User: The target is a bacterial inositol-phosphate phosphatase.

Target sequence: MDQALVAASLPAFLPRGSAEIARLIEVIHASQAMRRLGSAALNLCYLAQGRLDAYWATSVKIWDIAAGMLIVRESGGMMTSLSGEAVDFNHPRFAAAATPELHRELLEVLLRIPE

Starting minibinder: HEEEEEEEEIRQSLKDLVEAYELFKKEGDKRGVKIVIKAIKFLAEYLHEHGFKAALKDVEKVIENLERQ

Predicted structure:
Amino acid sequence: MDQALVAASLPAFLPRGSAEIARLIEVIHASQAMRRLGSAALNLCYLAQGRLDAYWATSVKIWDIAAGMLIVRESGGMMTSLSGEAVDFNHPRFAAAATPELHRELLEVLLRIPE
Amino acid sequence: HEEEEEEEEIRQSLKDLVEAYELFKKEGDKRGVKIVIKAIKFLAEYLHEHGFKAALKDVEKVIENLERQ
């Protein structure tokens, strides 16, 4: 995790003191660098190619998840809900990483701030 | 109203997937190219299942163009 390049897709309005800000702070401290890049679809493609190591989203659309789950699975990565369960299309939030081990580490950092 | 915003967001997601396709192709990553085409096809299946007819037509045209290459 400390050598990871991590992206996030968070809500446009992000109040100081929100859980999303707290998680962002935890990831900043735990990672080598963070990136704010295009859409979820593009970030998941970068993850599959190895340009990103990890990526989580709490502001994302279902159609991005539909495409992204295939992209991540085919690249050998892992994608789950923020709790580590299967992604819920009715509550479209996820954590994804290039390897299962890095995914576990990402979840440990994110879960320092509970849902 | 909301449907028009969703259609625009879907078209942006499609544009981003095409950008990823072009990146993989430029780098000679044939596996990455196939993965992105599969992802665009899954997007089409999602749009069909949920009634996004205008966006689905855009995605289908992209699939046809990419498969001809």

Reply: Every structure and every effect on binding here is a computational prediction, not a measurement.

User: As a first step, how does the binder with Leu17→Ala/Leu43→Gln compare with its parent, the starting design?

Reply: It probably underperforms the parent, which stays. Binder Leu17 rests on target Ala41 and binder Leu43 on target Trp63, but the variant cannot be placed reliably. Shrinking one hydrophobic side chain and making the other polar plausibly weakens the packing, though either could be responsible.

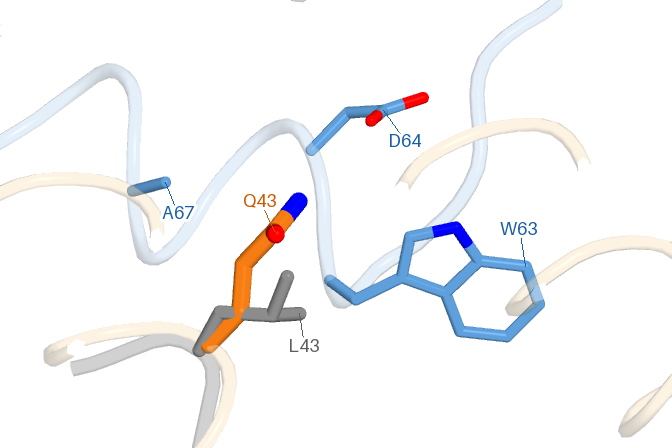
Leu43→Gln near target Trp63, Asp64 and Ala67, with the old side chain gray, the new one orange and target residues blue. Here and below, any dashes link polar atoms that lie close in one sampled model; only those that persist from model to model count as bonds in the text.

User: Would Phe24→Gln/Val36→Ile compromise the binder's hold?

Reply: Unlikely; the predicted hold stays about the same, and the parent is kept. On the first helix, Gln24 still lies against target Gln49 and adds a hydrogen bond to it. On the second, Ile36 packs against target Cys45, which valine only grazes. A gain at one site could be masking a loss at the other.

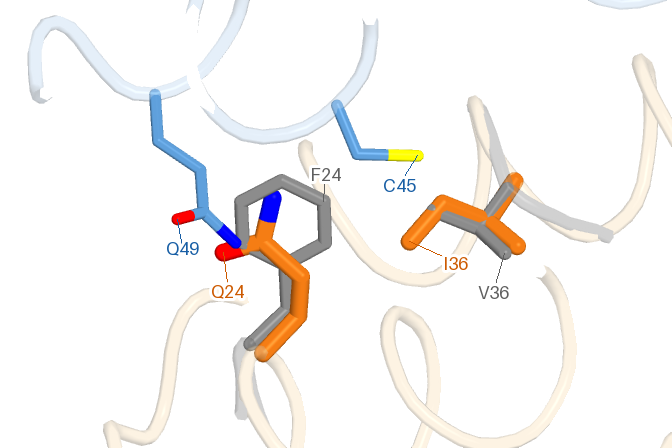
Phe24→Gln/Val36→Ile with target Cys45 and Gln49.

User: Does His1→Ser/Tyr46→Phe weaken binding?

Reply: No, it is predicted to strengthen it, and this becomes the parent. Binder Phe46 keeps the tyrosine's contacts with target Ile62, Trp63 and Ala66 and also reaches Phe89. Dropping the hydroxyl may suit that hydrophobic patch. Neither residue at position 1 touches the target steadily, so Phe46 is the likelier cause, though it is not tested alone.

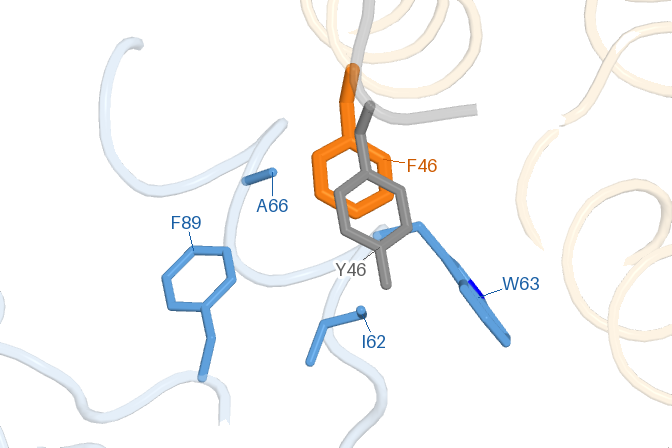
Tyr46→Phe among target Ile62, Trp63, Ala66 and Phe89.

User: Does Glu9→Arg raise, lower or preserve binding?

Reply: It lowers predicted binding sharply and is dropped. Glu9, on the binder's first helix, forms a salt bridge with target Lys61 and leans on Trp63. With arginine, no dependable pose emerges, probably because a positive charge now faces the lysine.

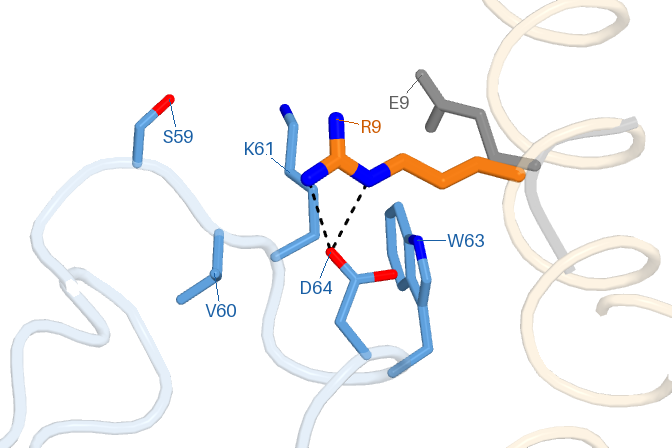
Glu9→Arg near target Lys61, Trp63 and Asp64.

User: Is the Ile10→Val/Phe24→Glu version a better binder than the parent?

Reply: No, it is predicted to be poorer, so the parent stands. Val10 still touches target Trp63. In this parent, Phe24 spans target Tyr46, Gln49 and Arg51, whereas glutamate holds only Gln49, with a hydrogen bond. Binder Asp29 also loses its links to target Gln49 and Arg51. Those losses may matter, but the smaller valine could contribute too.

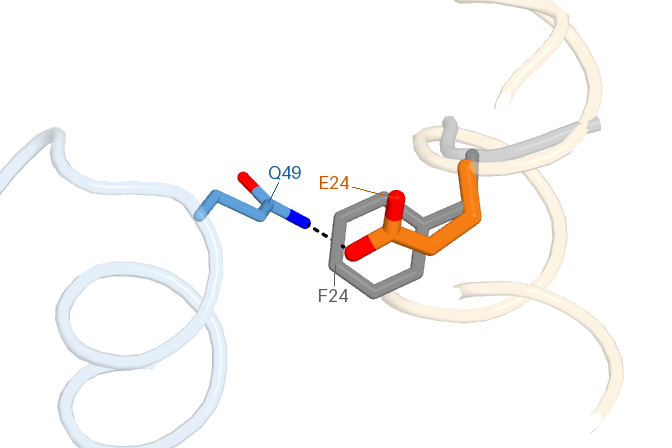
Phe24→Glu beside target Gln49, with the old binder laid onto the new pose.

User: How would you characterise the effect of Leu17→Tyr?

Reply: Favourable: predicted binding improves, and the replacement is carried forward. Leucine packs only against target Ala41. Tyrosine extends to Cys45 and Ala67 and hydrogen-bonds to the backbone of target Asp64 and Gly68. These small residues appear to leave room for a ring with a polar tip.

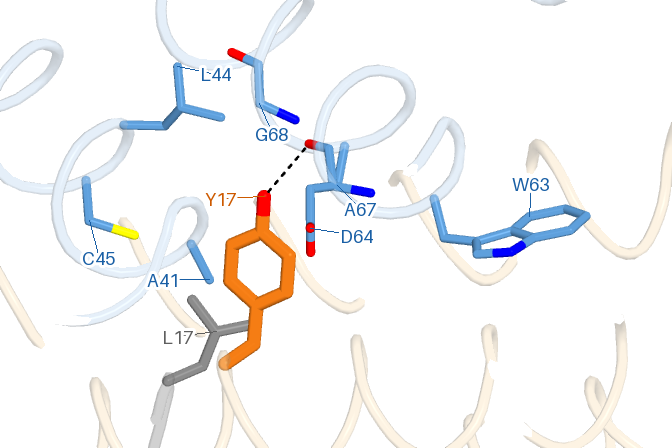
Leu17→Tyr among target Ala41, Cys45, Asp64, Ala67 and Gly68.

User: How does Leu23→Glu/Gly32→Val fare against that parent?

Reply: It probably outperforms it by a wide margin, and takes over as parent. Binder position 23 trades hydrophobic contact with target Leu42 for a hydrogen bond to target Tyr46 and a salt bridge with Arg51. On the second helix, Gly32 hardly reaches target Gln49, while valine sits against both Ala48 and Gln49. Charge pairing and a filled gap are both plausible gains, and this step cannot separate them.

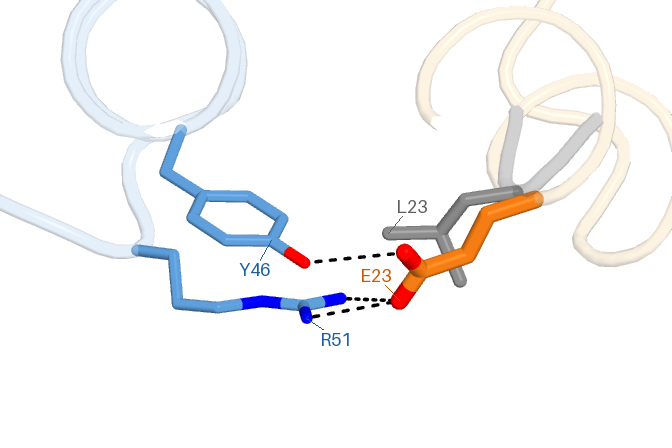
Leu23→Glu with target Tyr46 and Arg51, the old binder laid onto the new pose.

User: Would Glu23→Arg/Glu27→Asp loosen the hold?

Reply: Yes, it likely would, so both glutamates stay. Arg23 still hydrogen-bonds to target Tyr46, but puts a positive charge beside target Arg51 where there was a salt bridge. The shorter Asp27 keeps its own bridge to Arg51 yet loses the hydrogen bond to target Gln49. Repulsion and reduced reach may both count.

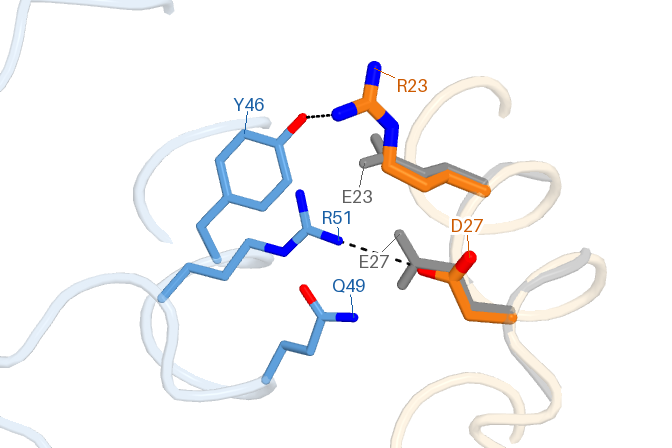
Glu23→Arg/Glu27→Asp facing target Tyr46, Gln49 and Arg51.

User: Is binding weakened by Glu6→Asp/Lys38→Arg?

Reply: No, predicted binding looks unaffected, and the parent is retained. Asp6 touches target Trp63 as glutamate does. Arg38, on the second helix, preserves the salt bridge to target Glu74 and adds some packing against it. Both replacements conserve charge, which may explain the tolerance.

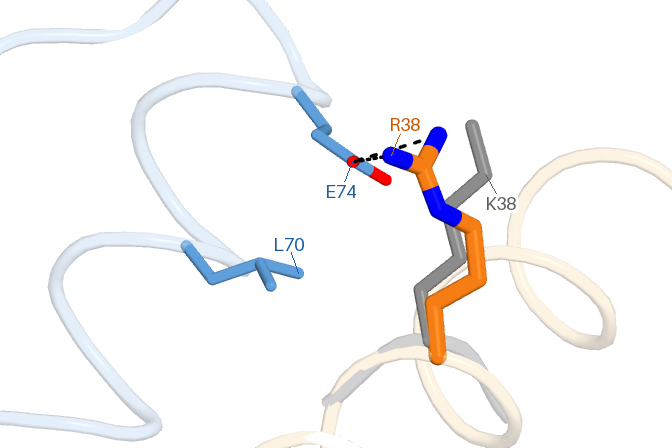
Lys38→Arg near target Leu70 and Glu74.

User: Does binding rise, fall or hold with Phe24→Ala?

Reply: It falls steeply in the prediction, so Phe24 stays. The ring now covers target Cys45, Tyr46 and Gln49, while alanine only brushes Gln49. Binder Tyr17 also loses target Cys45, and binder Glu27 its hydrogen bond to Gln49. This position seems to need bulk, although the earlier glutamine result suggests that it need not always be aromatic.

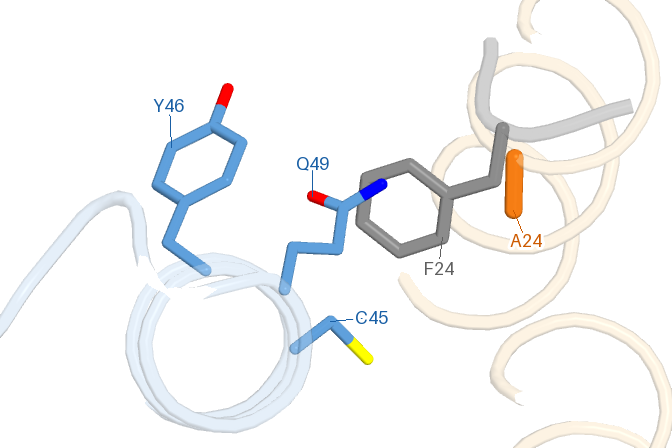
Phe24→Ala beside target Cys45, Tyr46 and Gln49.

User: Does Ala39→Lys/Phe46→Leu make a better binder?

Reply: No, it is predicted to be far poorer and is discarded. Binder Ala39 sits against target Ile71, and Phe46 covers the patch around target Trp63 and Phe89; the variant has no trustworthy placement. A long, charged lysine may not fit the alanine's hydrophobic spot, and leucine may underfill the patch. Either could explain the loss.

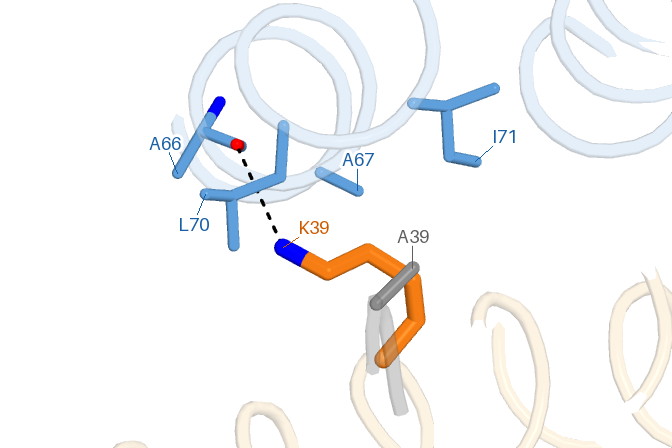
Ala39→Lys near target Ala66, Ala67, Leu70 and Ile71.

User: What is the effect of Ile10→Leu/Ala20→Val?

Reply: Strongly unfavourable: predicted binding suffers, and the parent remains. Leu10 keeps the contact with target Trp63. Val20 touches target Leu42 as well as alanine's partner Cys45, while binder Asp16 loses Leu42. These contacts do not explain so large a drop. Valine might crowd the site or suit the helix less well, but Leu10 cannot be ruled out.

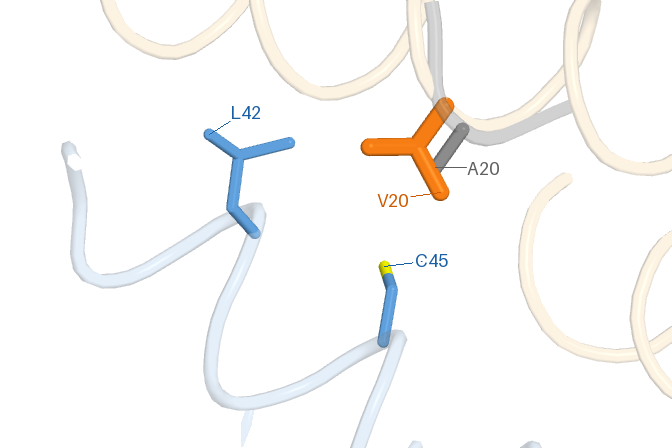
Ala20→Val against target Leu42 and Cys45.

User: How does Glu19→Gln compare with the parent?

Reply: It probably matches it, and is not adopted. Binder Glu19 has no lasting target contact, and glutamine merely skims target Leu42 and Tyr46. Binder Val32 slips off target Ala48 without evident cost. Position 19 seems too peripheral for its charge to matter much.

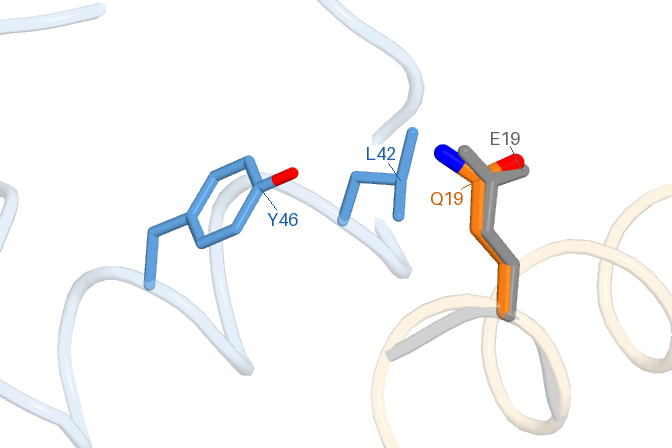
Glu19→Gln near target Leu42 and Tyr46.

User: Would Glu6→Asn/Lys38→Arg undermine the hold?

Reply: Unlikely; the modelled hold is about the same, so the parent carries on. Asn6 still meets target Trp63, and Arg38 again pairs with target Glu74. Compared with the Asp6 variant, this suggests that binder position 6 needs no negative charge.

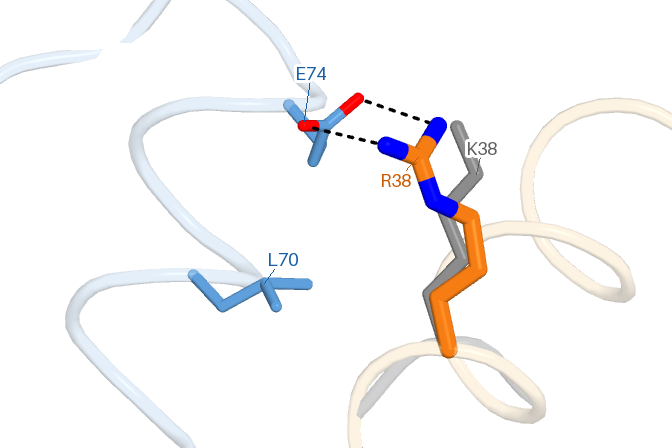
Lys38→Arg alongside target Leu70 and Glu74.

User: Does Tyr17→Arg/Val32→Ser weaken binding?

Reply: Yes, it is predicted to, and neither replacement is kept. Arg17 turns the tyrosine's hydrogen bond with target Asp64 into a salt bridge and retains Ala41, but gives up Cys45, Ala67 and Ile71. Ser32 keeps target Gln49 and loses Ala48. The new charge pair apparently cannot offset the packing lost across the two sites.

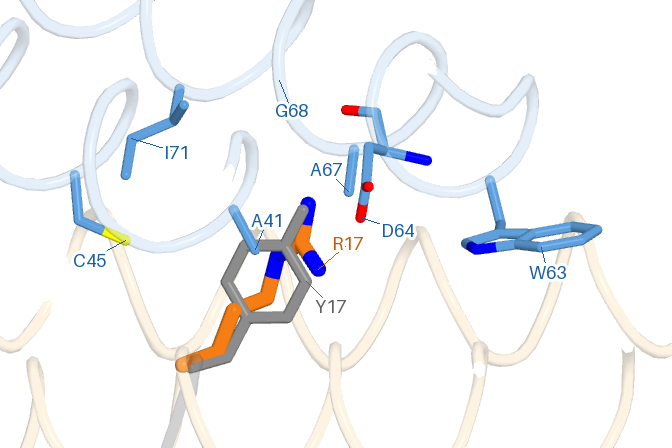
Tyr17→Arg among target Ala41, Cys45, Asp64, Ala67 and Ile71.

User: Does Ala20→Tyr/Val32→Phe raise, lower or preserve binding?

Reply: It lowers predicted binding greatly, leaving the parent in place. Tyr20 spreads from target Cys45 onto Leu42 and Tyr46, and Phe32 keeps target Ala48 but exchanges Gln49 for Ile71. Meanwhile, binder Ser13 loses its hydrogen bond to target Asp64, Tyr17's shifts to the backbone, and Glu23 loses its bond to target Tyr46. One or both rings may be pushing the binder out of position.

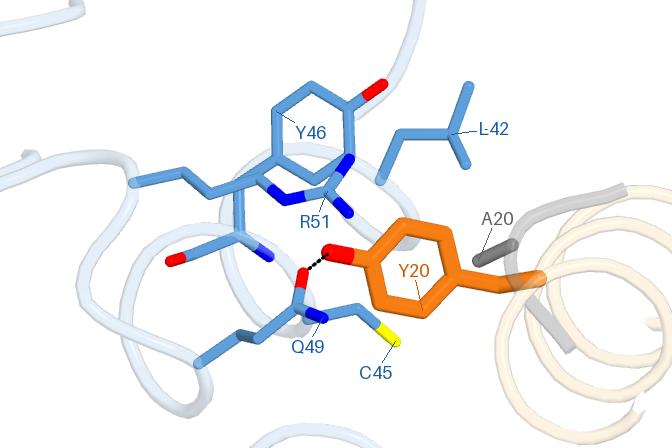
Ala20→Tyr near target Leu42, Cys45 and Tyr46.

User: Is the Tyr17→Trp version the better binder?

Reply: No, it is predicted to be much poorer, so tyrosine stays. Tryptophan retains the contacts with target Ala41, Cys45, Ala67 and Ile71, still hydrogen-bonds to Asp64, and adds Leu44. However, binder Asp16 loses its hydrogen bond to target Ser39 and its contact with Leu42, and binder Val32 leaves target Ala48. The larger ring may disturb the fit, though the contacts only partly account for the size of the loss.

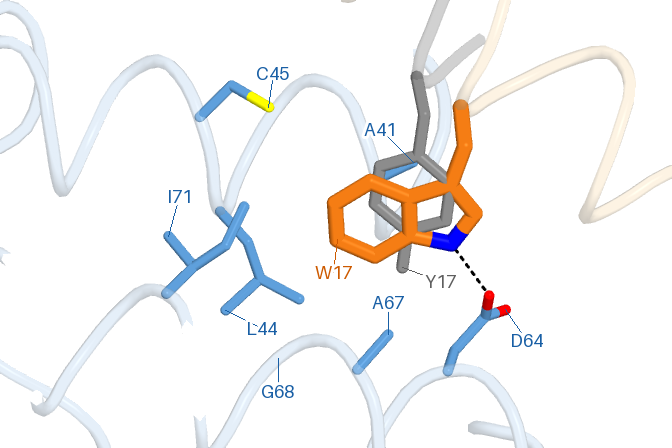
Tyr17→Trp among target Ala41, Leu44, Cys45, Asp64, Ala67 and Ile71.

User: Which design is best overall?

Reply: The current parent, carrying His1→Ser/Leu17→Tyr/Leu23→Glu/Gly32→Val/Tyr46→Phe. It is predicted to bind far better than the start, with a confidently modelled interface.

Final sequence: SEEEEEEEEIRQSLKDYVEAYEEFKKEGDKRVVKIVIKAIKFLAEFLHEHGFKAALKDVEKVIENLERQ

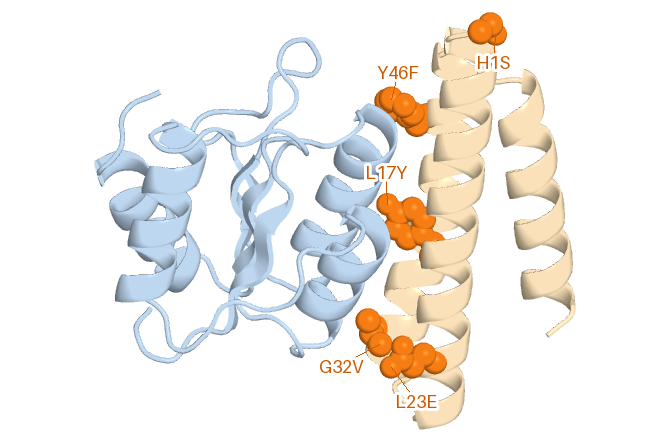
The final complex, with the target pale blue, the binder pale orange and side chains that differ from the start as orange spheres.

User: What does this target want from a binder?

Reply: The predictions favour closely fitted packing on two helices. Binder position 17 suits tyrosine, lying among target Ala41, Cys45, Ala67 and Ile71 and bonding to Asp64. Position 24 needs a substantial side chain over target Cys45, Tyr46 and Gln49, and phenylalanine serves well. The best design also has Phe46 on the patch around target Trp63 and Phe89, and a compact Val32 against target Ala48.

Around this core, they favour complementary charges: binder Glu9 opposite target Lys61, Glu23 and Glu27 opposite target Arg51, and lysine or arginine at 38 opposite target Glu74. Binder positions 6 and 19 tolerate similar polar residues.

They argue against a positive charge at binder position 9, tryptophan at 17 and alanine at 24. Arginine at 23 and anything larger than alanine at 20 or 39 also look risky, though that evidence comes from paired replacements. Extra contacts appear to help only when the surrounding fit survives.